The XisI protein from Bacteroidota posed a mixed chemical problem. At the site considered here, hydrophobic side chains lay among acidic and basic ones, and much of the surface was loop, with backbone groups available for hydrogen bonding. A binder had to cover the nonpolar parts without stranding polar groups away from water.

Target sequence: MEKVEKYKKIARDIVEDLGKRLHGNGDIETQVITDEDHGQYLVFNNGWRDGQHRIYGSIAHIEVKKDGKVWLHHDGTDLIIGQMLLDAGVPKKDLVIGFHAPVMRGDTEFAVA

The starting design was a 79-residue minibinder: RREAAKRELRRRYALYPSSPRAIRRLVREFREILADHGLPAAGARYSDDEMRAKLSRYASSEGASYAEFLAFLDELVRQ

Predicted starting complex, target first:
Amino acid sequence: MEKVEKYKKIARDIVEDLGKRLHGNGDIETQVITDEDHGQYLVFNNGWRDGQHRIYGSIAHIEVKKDGKVWLHHDGTDLIIGQMLLDAGVPKKDLVIGFHAPVMRGDTEFAVA
Amino acid sequence: RREAAKRELRRRYALYPSSPRAIRRLVREFREILADHGLPAAGARYSDDEMRAKLSRYASSEGASYAEFLAFLDELVRQ
Repeated sequence: MEKVEKYKKIARDIVEDLGKRLHGNGDIETQVITDEDHGQYLVFNNGWRDGQHRIYGSIAHIEVKKDGKVWLHHDGTDLIIGQMLLDAGVPKKDLVIGFHAPVMRGDTEFAVA
Repeated sequence: RREAAKRELRRRYALYPSSPRAIRRLVREFREILADHGLPAAGARYSDDEMRAKLSRYASSEGASYAEFLAFLDELVRQ
């Protein structure tokens, strides 16, 4: 599907850009993790701050589903990834903001699912 | 009009994660949206700190905060 492949390129480009902007320092590794076949695009921080504080978790998670919906599962940035997806050409009707409760999605013009 | 302002406020809120920096940016956008819809005084009722505290509390994925968020939007657009 042409739309799904377009959205996958958008998601890939975004997580690659995030990996460059948000790279870790010291003992923290910022990892771009993708599964192109299953439409999964993630950025993770993994490591330790000052040798004492565990830094482990996703800072971005985008999924492009086969039905043509783009799910933003997590945004741990202040760059507002949802807006980046809109600006890159994912229309509101195809974008699910997955980090808000489903009851909140109904009146936003974004896809519910 | 108040309903159109509330709709736009909800849409902008939906895009934002709950980090402190994202919420500070969202407060600025809320004030801009209110002003664009002819409701500039609504933002004056709340300091930036009060707005951030309220929006941070509503940034939960739990459904209980949705009714509180909608009530806050009603308050923001009421003079």

All structures and effects on binding described here were computed, and none was measured. Each variant was made from the best design so far, called the reference, and every change was to the binder.

## Variant 1: Y13F and S19N

Y13F removed a hydroxyl in helix 1, and S19N placed an amide in the following loop. The starting design could not be placed reliably on the target, so neither old residue had assignable contacts. Predicted affinity was much higher, and this variant became the reference. F13 rested against target M104, while N19 lay against target G76 and hydrogen-bonded to the backbone of D75 and T77. Either the nonpolar contact or the amide may have helped settle the binder.

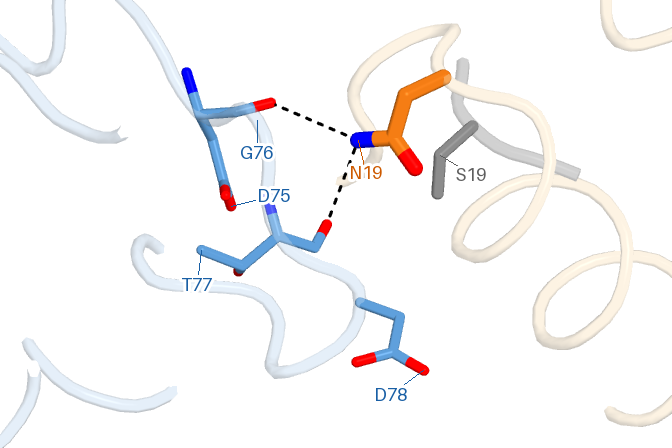
S19N beside target D75, G76, T77 and D78, with the old side chain gray, the new one orange and target residues blue. In every panel, a dashed line is a polar contact in that particular model; only those that persist from model to model count as bonds in the text.

## Variant 2: L15K and L70K

Lysine replaced L15 in helix 1, which sat against target G82, L86 and F110, and L70 in helix 5, which grazed target D107. The predicted effect was strongly negative. K15 contacted target I80 and F110 and hydrogen-bonded to Q83, but left G82 and L86, and binder R12 lost its own bond to Q83. K70 remained peripheral, so a charge in the hydrophobic patch seemed the likelier cause.

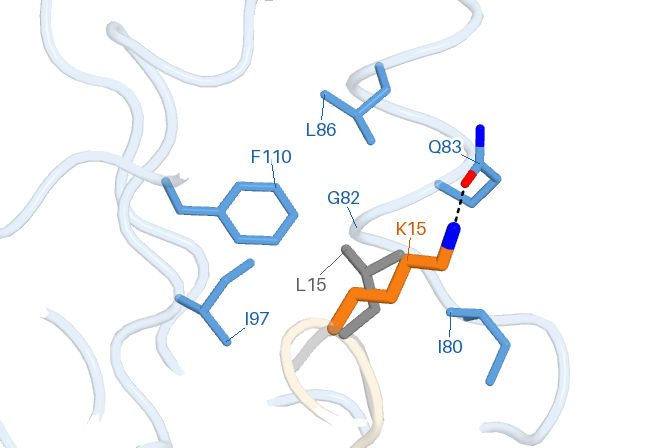
L15K among target I80, G82, Q83, L86 and F110.

## Variant 3: Y16I and Y66I

Two tyrosines became isoleucine. Loop residue Y16 had covered target I80 and made a backbone hydrogen bond to H100; Y66 in helix 5 had touched target M104 and hydrogen-bonded to D107. Predicted affinity was far lower. No reliable complex emerged, leaving no contacts to show which change mattered more.

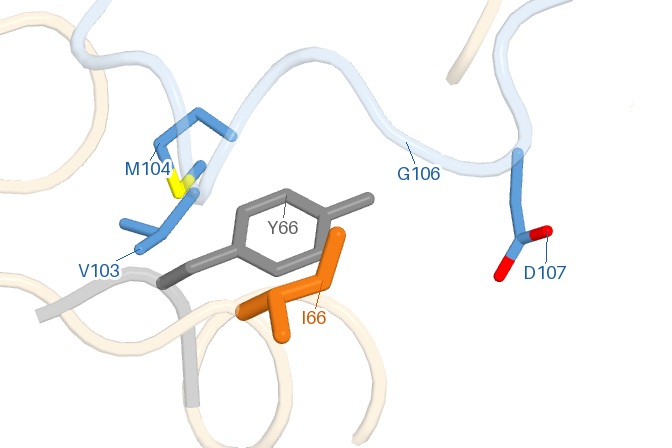
Y66I near target V103, M104 and D107.

## Variant 4: R11N

R11 in helix 1, which formed a salt bridge with target E109 but lay near the like charge of K92, became asparagine. The predicted effect was positive, and R11N was carried forward. N11 sat against target E109 and hydrogen-bonded to its backbone. Binder R10 traded its salt bridge with target D107 for a bond to that residue's backbone, and N19 lost its bond to target D75. A neutral amide probably relieved the repulsion while still holding the loop.

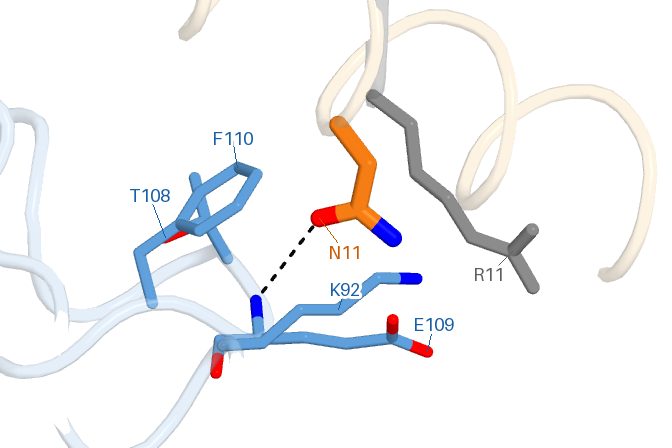
R11N with target K92, T108, E109 and F110.

## Variant 5: A22Q and R25M

Both changes fell in helix 2, where A22 only skimmed target T77, D78 and I80, and R25 lay across I80 and hydrogen-bonded to the D78 backbone. This pair had lower predicted affinity. Q22 bonded to the backbone of target T77 and L79, and binder N19 gained a bond to D78, but M25 hardly reached the target. The new bonds perhaps failed to repay the loss of the arginine.

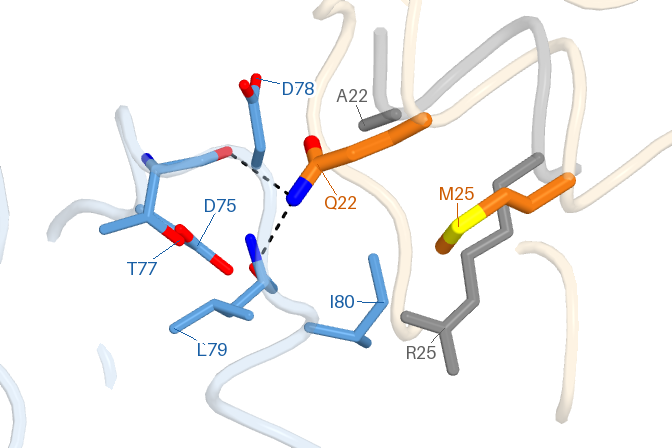
A22Q and R25M beside target T77, D78, L79 and I80.

## Variant 6: R21W and R25A

In helix 2, tryptophan replaced R21, the salt-bridge partner of target D78, and alanine replaced R25, which held the D78 backbone and I80. The predicted effect was negative. W21 still touched target D78 but could not pair with its charge, and A25 made no lasting contact. This acidic loop seemed to prefer the arginines, though their separate contributions were unresolved.

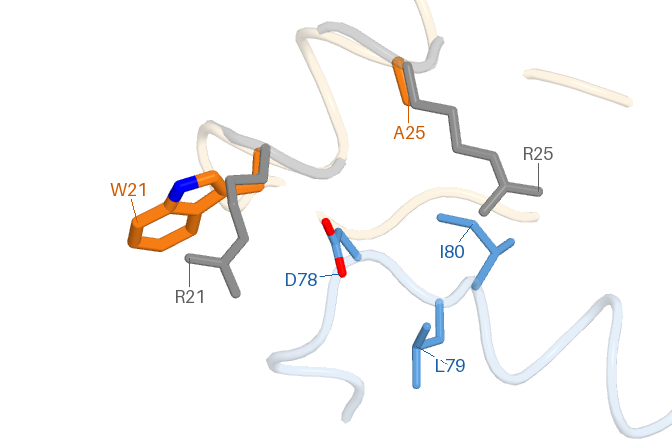
R21W and R25A facing target D78, L79 and I80.

## Variant 7: L15F

L15, seated against target G82, L86 and F110, was changed alone to phenylalanine. Predicted affinity came out much lower. The ring kept those partners and added target I80, Q83 and I97, while binder F13 gained contact with H100. The contacts did not explain the loss; possibly the rigid, bulkier ring fitted the space less comfortably than leucine.

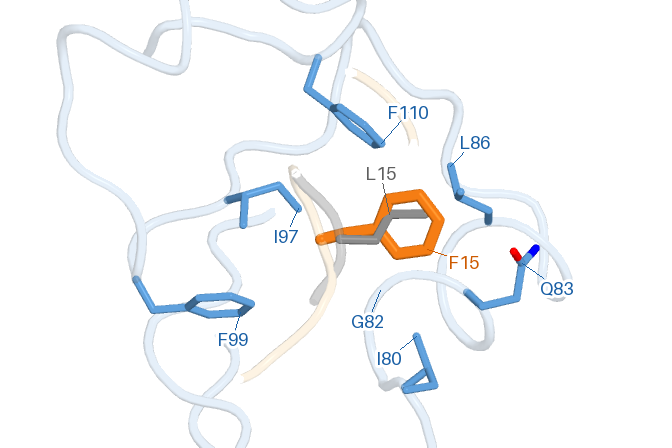
L15F amid target I80, G82, Q83, L86, I97 and F110.

## Variant 8: Y16M and G63A

Methionine replaced Y16, which met target I80 and, through its backbone, H100. Alanine replaced G63, a loop residue at the fringe of target A101, V103 and M104. Together they had a large negative predicted effect. M16 kept both of the tyrosine's contacts, A63 brushed target V103, and binder F13 gained a backbone bond to H100. No clear cause appeared, although the ring's shape or glycine's backbone freedom may have mattered.

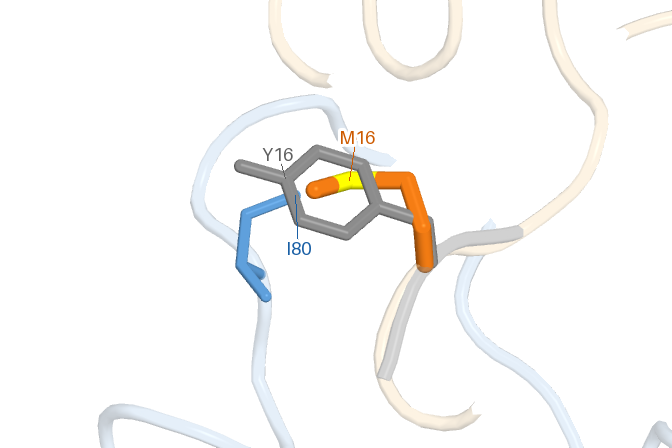
Y16M next to target I80.

## Variant 9: A14H and E62G

A14 in helix 1, which touched target T108 and F110 and made a backbone hydrogen bond to H100, became histidine. Loop residue E62, in marginal contact with target A101, became glycine. Predicted affinity was higher, and both changes entered the reference. H14 retained alanine's contacts and also pressed against target I97, H100 and R105, while G62 stayed marginal. Better filling of this partly polar recess was a plausible reason, but removing the glutamate could also have contributed.

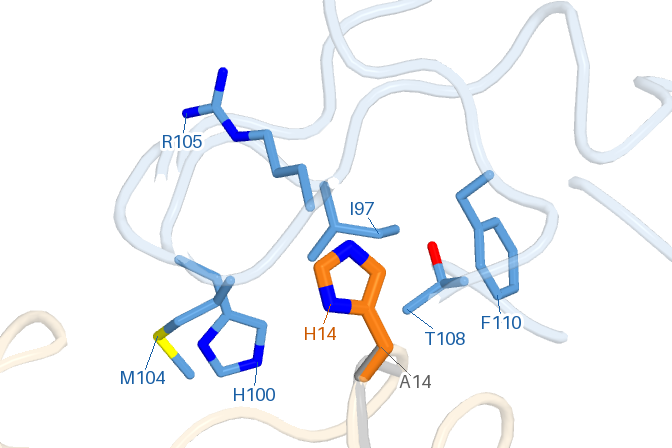
A14H among target I97, H100, R105, T108 and F110.

## Variant 10: Y16R

The only change was arginine in place of Y16, the loop residue that covered target I80 and bonded through its backbone to H100. The predicted effect was strongly negative. The binder no longer had a dependable placement on the target. This isolated the importance of position 16 and suggested that a flexible, charged chain could not stand in for a ring against isoleucine.

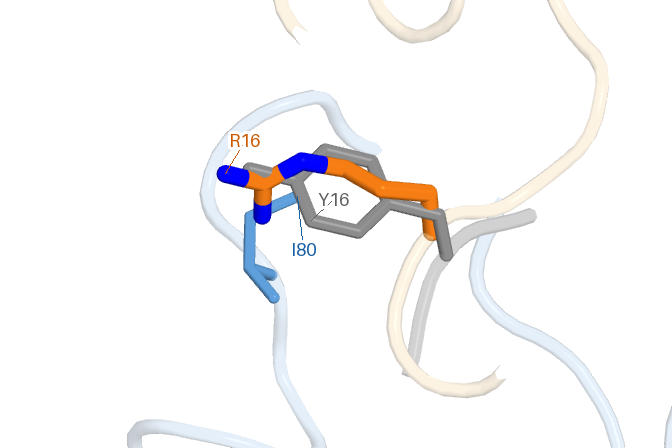
Y16R next to target I80.

## Variant 11: H14E and Y58W

Glutamate replaced H14, which was nestled among target I97, H100, R105, T108 and F110. Tryptophan replaced Y58 in helix 4, which just reached target M104. Predicted affinity was far lower than for the reference. E14 kept most contacts but lost target R105 despite their opposite charges, and W58 had no persistent partner. Partly burying an unpaired carboxylate may have been costly, though the tryptophan could not be excluded.

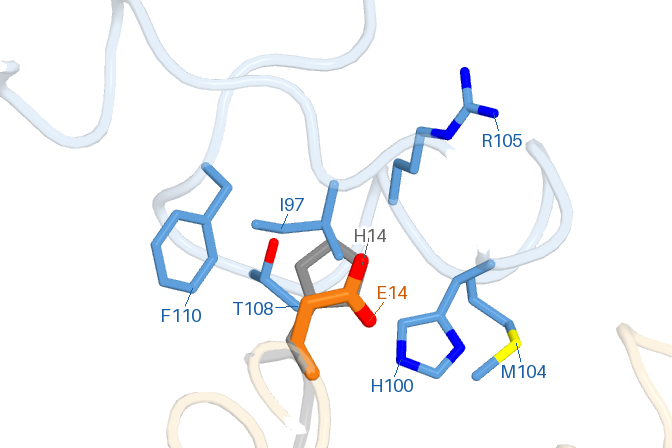
H14E with target I97, H100, R105, T108 and F110.

## Variant 12: H14R and L70T

Here H14 gave way to arginine in the recess by target H100 and R105, and L70, at the edge of target D107, became threonine. The result was lower predicted affinity. R14 hydrogen-bonded to target H100 and the backbone of I97 and R105, but brought its charge close to R105. T70 made no steady contact, and binder R10 and Y66 each lost an interaction with target D107. Repulsion or the looser hold on D107 may have outweighed the added bonds.

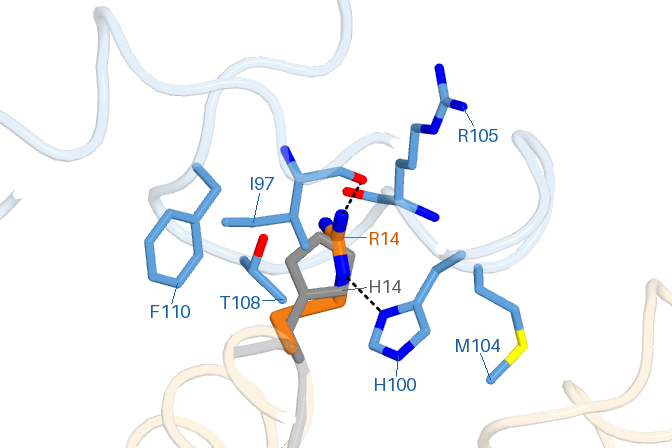
H14R with target I97, H100, R105, T108 and F110.

## Variant 13: A59G and Y66F

A59 in helix 4, which grazed target H100, became glycine. Y66, which lay against target M104 and hydrogen-bonded to D107, became phenylalanine. Predicted affinity was essentially unchanged, and the reference was kept. F66 left target D107 and rested on V103 and M104, while G59 remained peripheral. Binder R10 moved its bond from the backbone of target D107 to G106 and touched T108. The tyrosine hydroxyl appeared dispensable, or these shifts compensated for it.

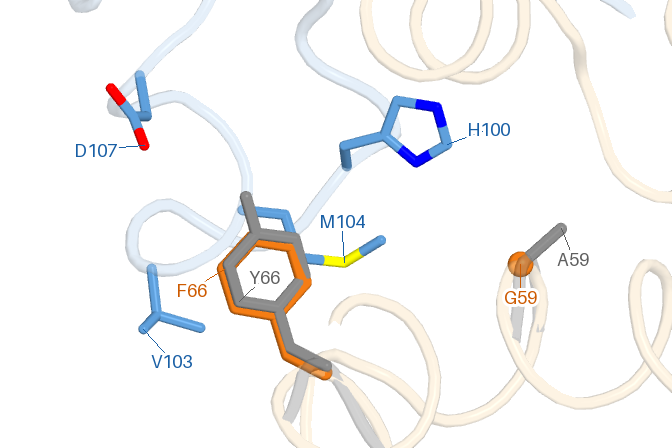
Y66F and A59G near target H100, V103, M104 and D107.

## Variant 14: N11R and N19S

Two positions returned to their starting residues. In the reference, N11 hydrogen-bonded to the side chain and backbone of target E109, and N19 to the backbone of target T77. The reversal had a negative predicted effect. R11 regained its salt bridge with target E109 along with its proximity to K92, and S19 scarcely reached T77. This agreed with variant 4 and was consistent with amides suiting these loop backbones.

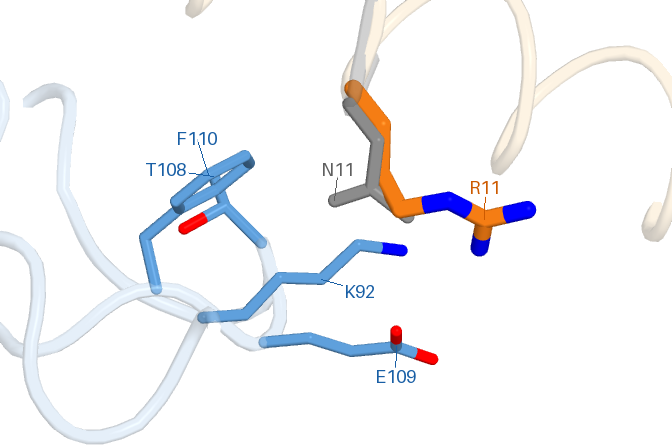
N11R with target K92, T108, E109 and F110.

## Variant 15: L15T and R21Q

Threonine took the place of L15 against target G82, L86 and F110, and glutamine that of R21, which paired with target D78. Predicted affinity was much lower. T15 retained only target F110, Q21 touched D78 without a salt bridge, and binder R12 lost its bond to target Q83. Either change could have hurt, but the results with lysine, phenylalanine and threonine all fitted a patch matched to leucine's size and nonpolar character.

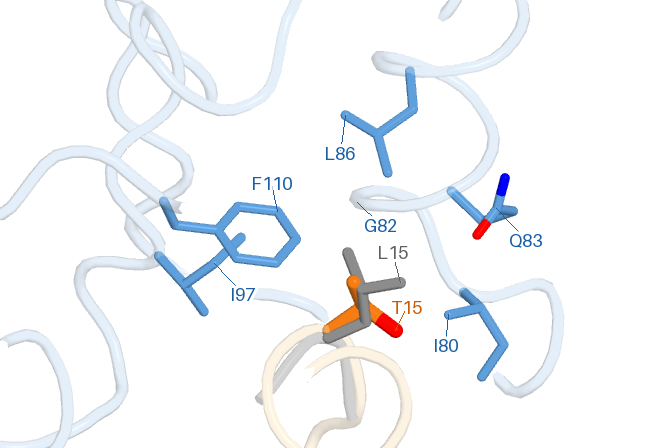
L15T facing target G82, Q83, L86 and F110.

## Variant 16: H14T and A59K

H14, with its broad contact and backbone bond to target H100, became threonine, and A59, lightly touching the same histidine, became lysine. A large negative effect was predicted. T14 lost that bond and the contact with target R105. K59 hydrogen-bonded to target H100, but binder Y16 lost its backbone bond there and P17 left target F99. The segment from 14 to 17 had probably been unseated, by either change or both.

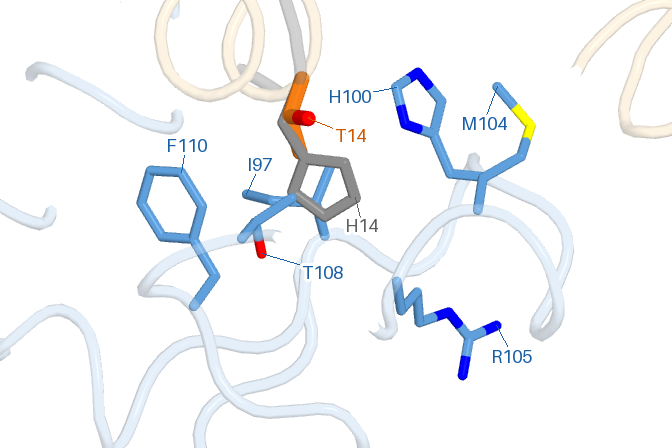
H14T among target I97, H100, R105, T108 and F110.

## Variant 17: F13K

F13, whose ring lay on target M104 from helix 1, was changed to lysine. This gave far lower predicted affinity. K13 made only glancing contact with target H100 and M104, and binder Y16 again lost its backbone bond to H100. The methionine likely needed a nonpolar partner, which may also have steadied the neighboring binder backbone.

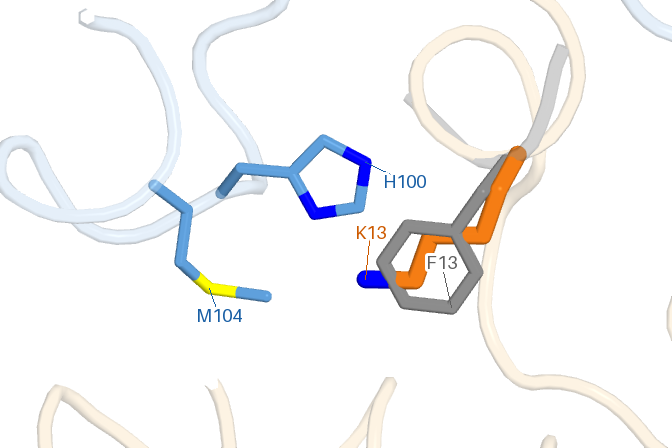
F13K beside target H100 and M104.

## Variant 18: R7Y

Tyrosine replaced R7, a helix 1 residue in faint contact with target E109. The predicted effect was about neutral, and the change was not kept. Y7 settled against target E109, while binder N11 lost its bond to that side chain and gained contact with target T108. The gains and the loss may have cancelled.

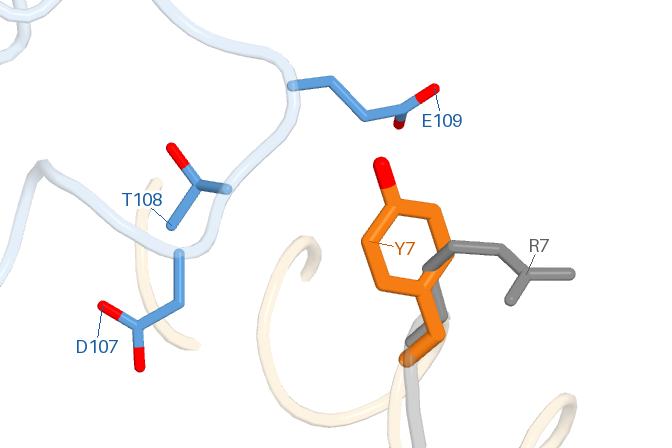
R7Y near target D107, T108 and E109.

## The resulting design

The best design overall was variant 9, which carried R11N, Y13F, A14H, S19N and E62G. It had a confidently modelled interface and much higher predicted affinity than the start.

Final sequence: RREAAKRELRNRFHLYPSNPRAIRRLVREFREILADHGLPAAGARYSDDEMRAKLSRYASSGGASYAEFLAFLDELVRQ

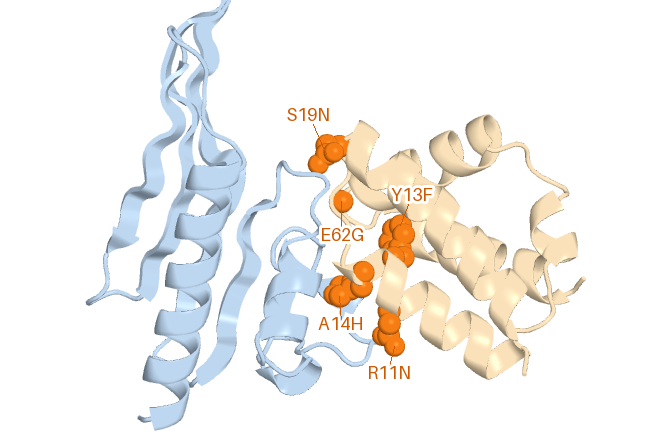
The whole final complex, with the target pale blue, the binder pale orange and side chains that differ from the start as orange spheres.

## What the predictions favored

Binder residues 10 to 17 carried the center of the interface. The predictions favored phenylalanine at 13 against target M104, leucine at 15 against G82, L86 and F110, and tyrosine at 16 over I80, each supported by a change made alone. Histidine at 14 filled the recess by target I97 and R105 and fared best there, although every test of that position included a second change. The binder backbone at 14 and 16 held target H100, with R10 bonded to target D107, R12 to Q83, and P17 resting on D75 and F99.

Around this center, the predictions favored asparagines at 11 and 19 for the target's loop backbones and arginines at 21 and 25 beside target D78. Position 66 accepted either tyrosine or phenylalanine against target M104, and position 7 either arginine or tyrosine.

They argued against charged side chains at 13 through 16, a larger ring or a small polar residue at 15, and positive charge close to target K92 or R105. Extra contacts alone were a poor guide, since several variants added hydrogen bonds or packing and still had lower predicted affinity.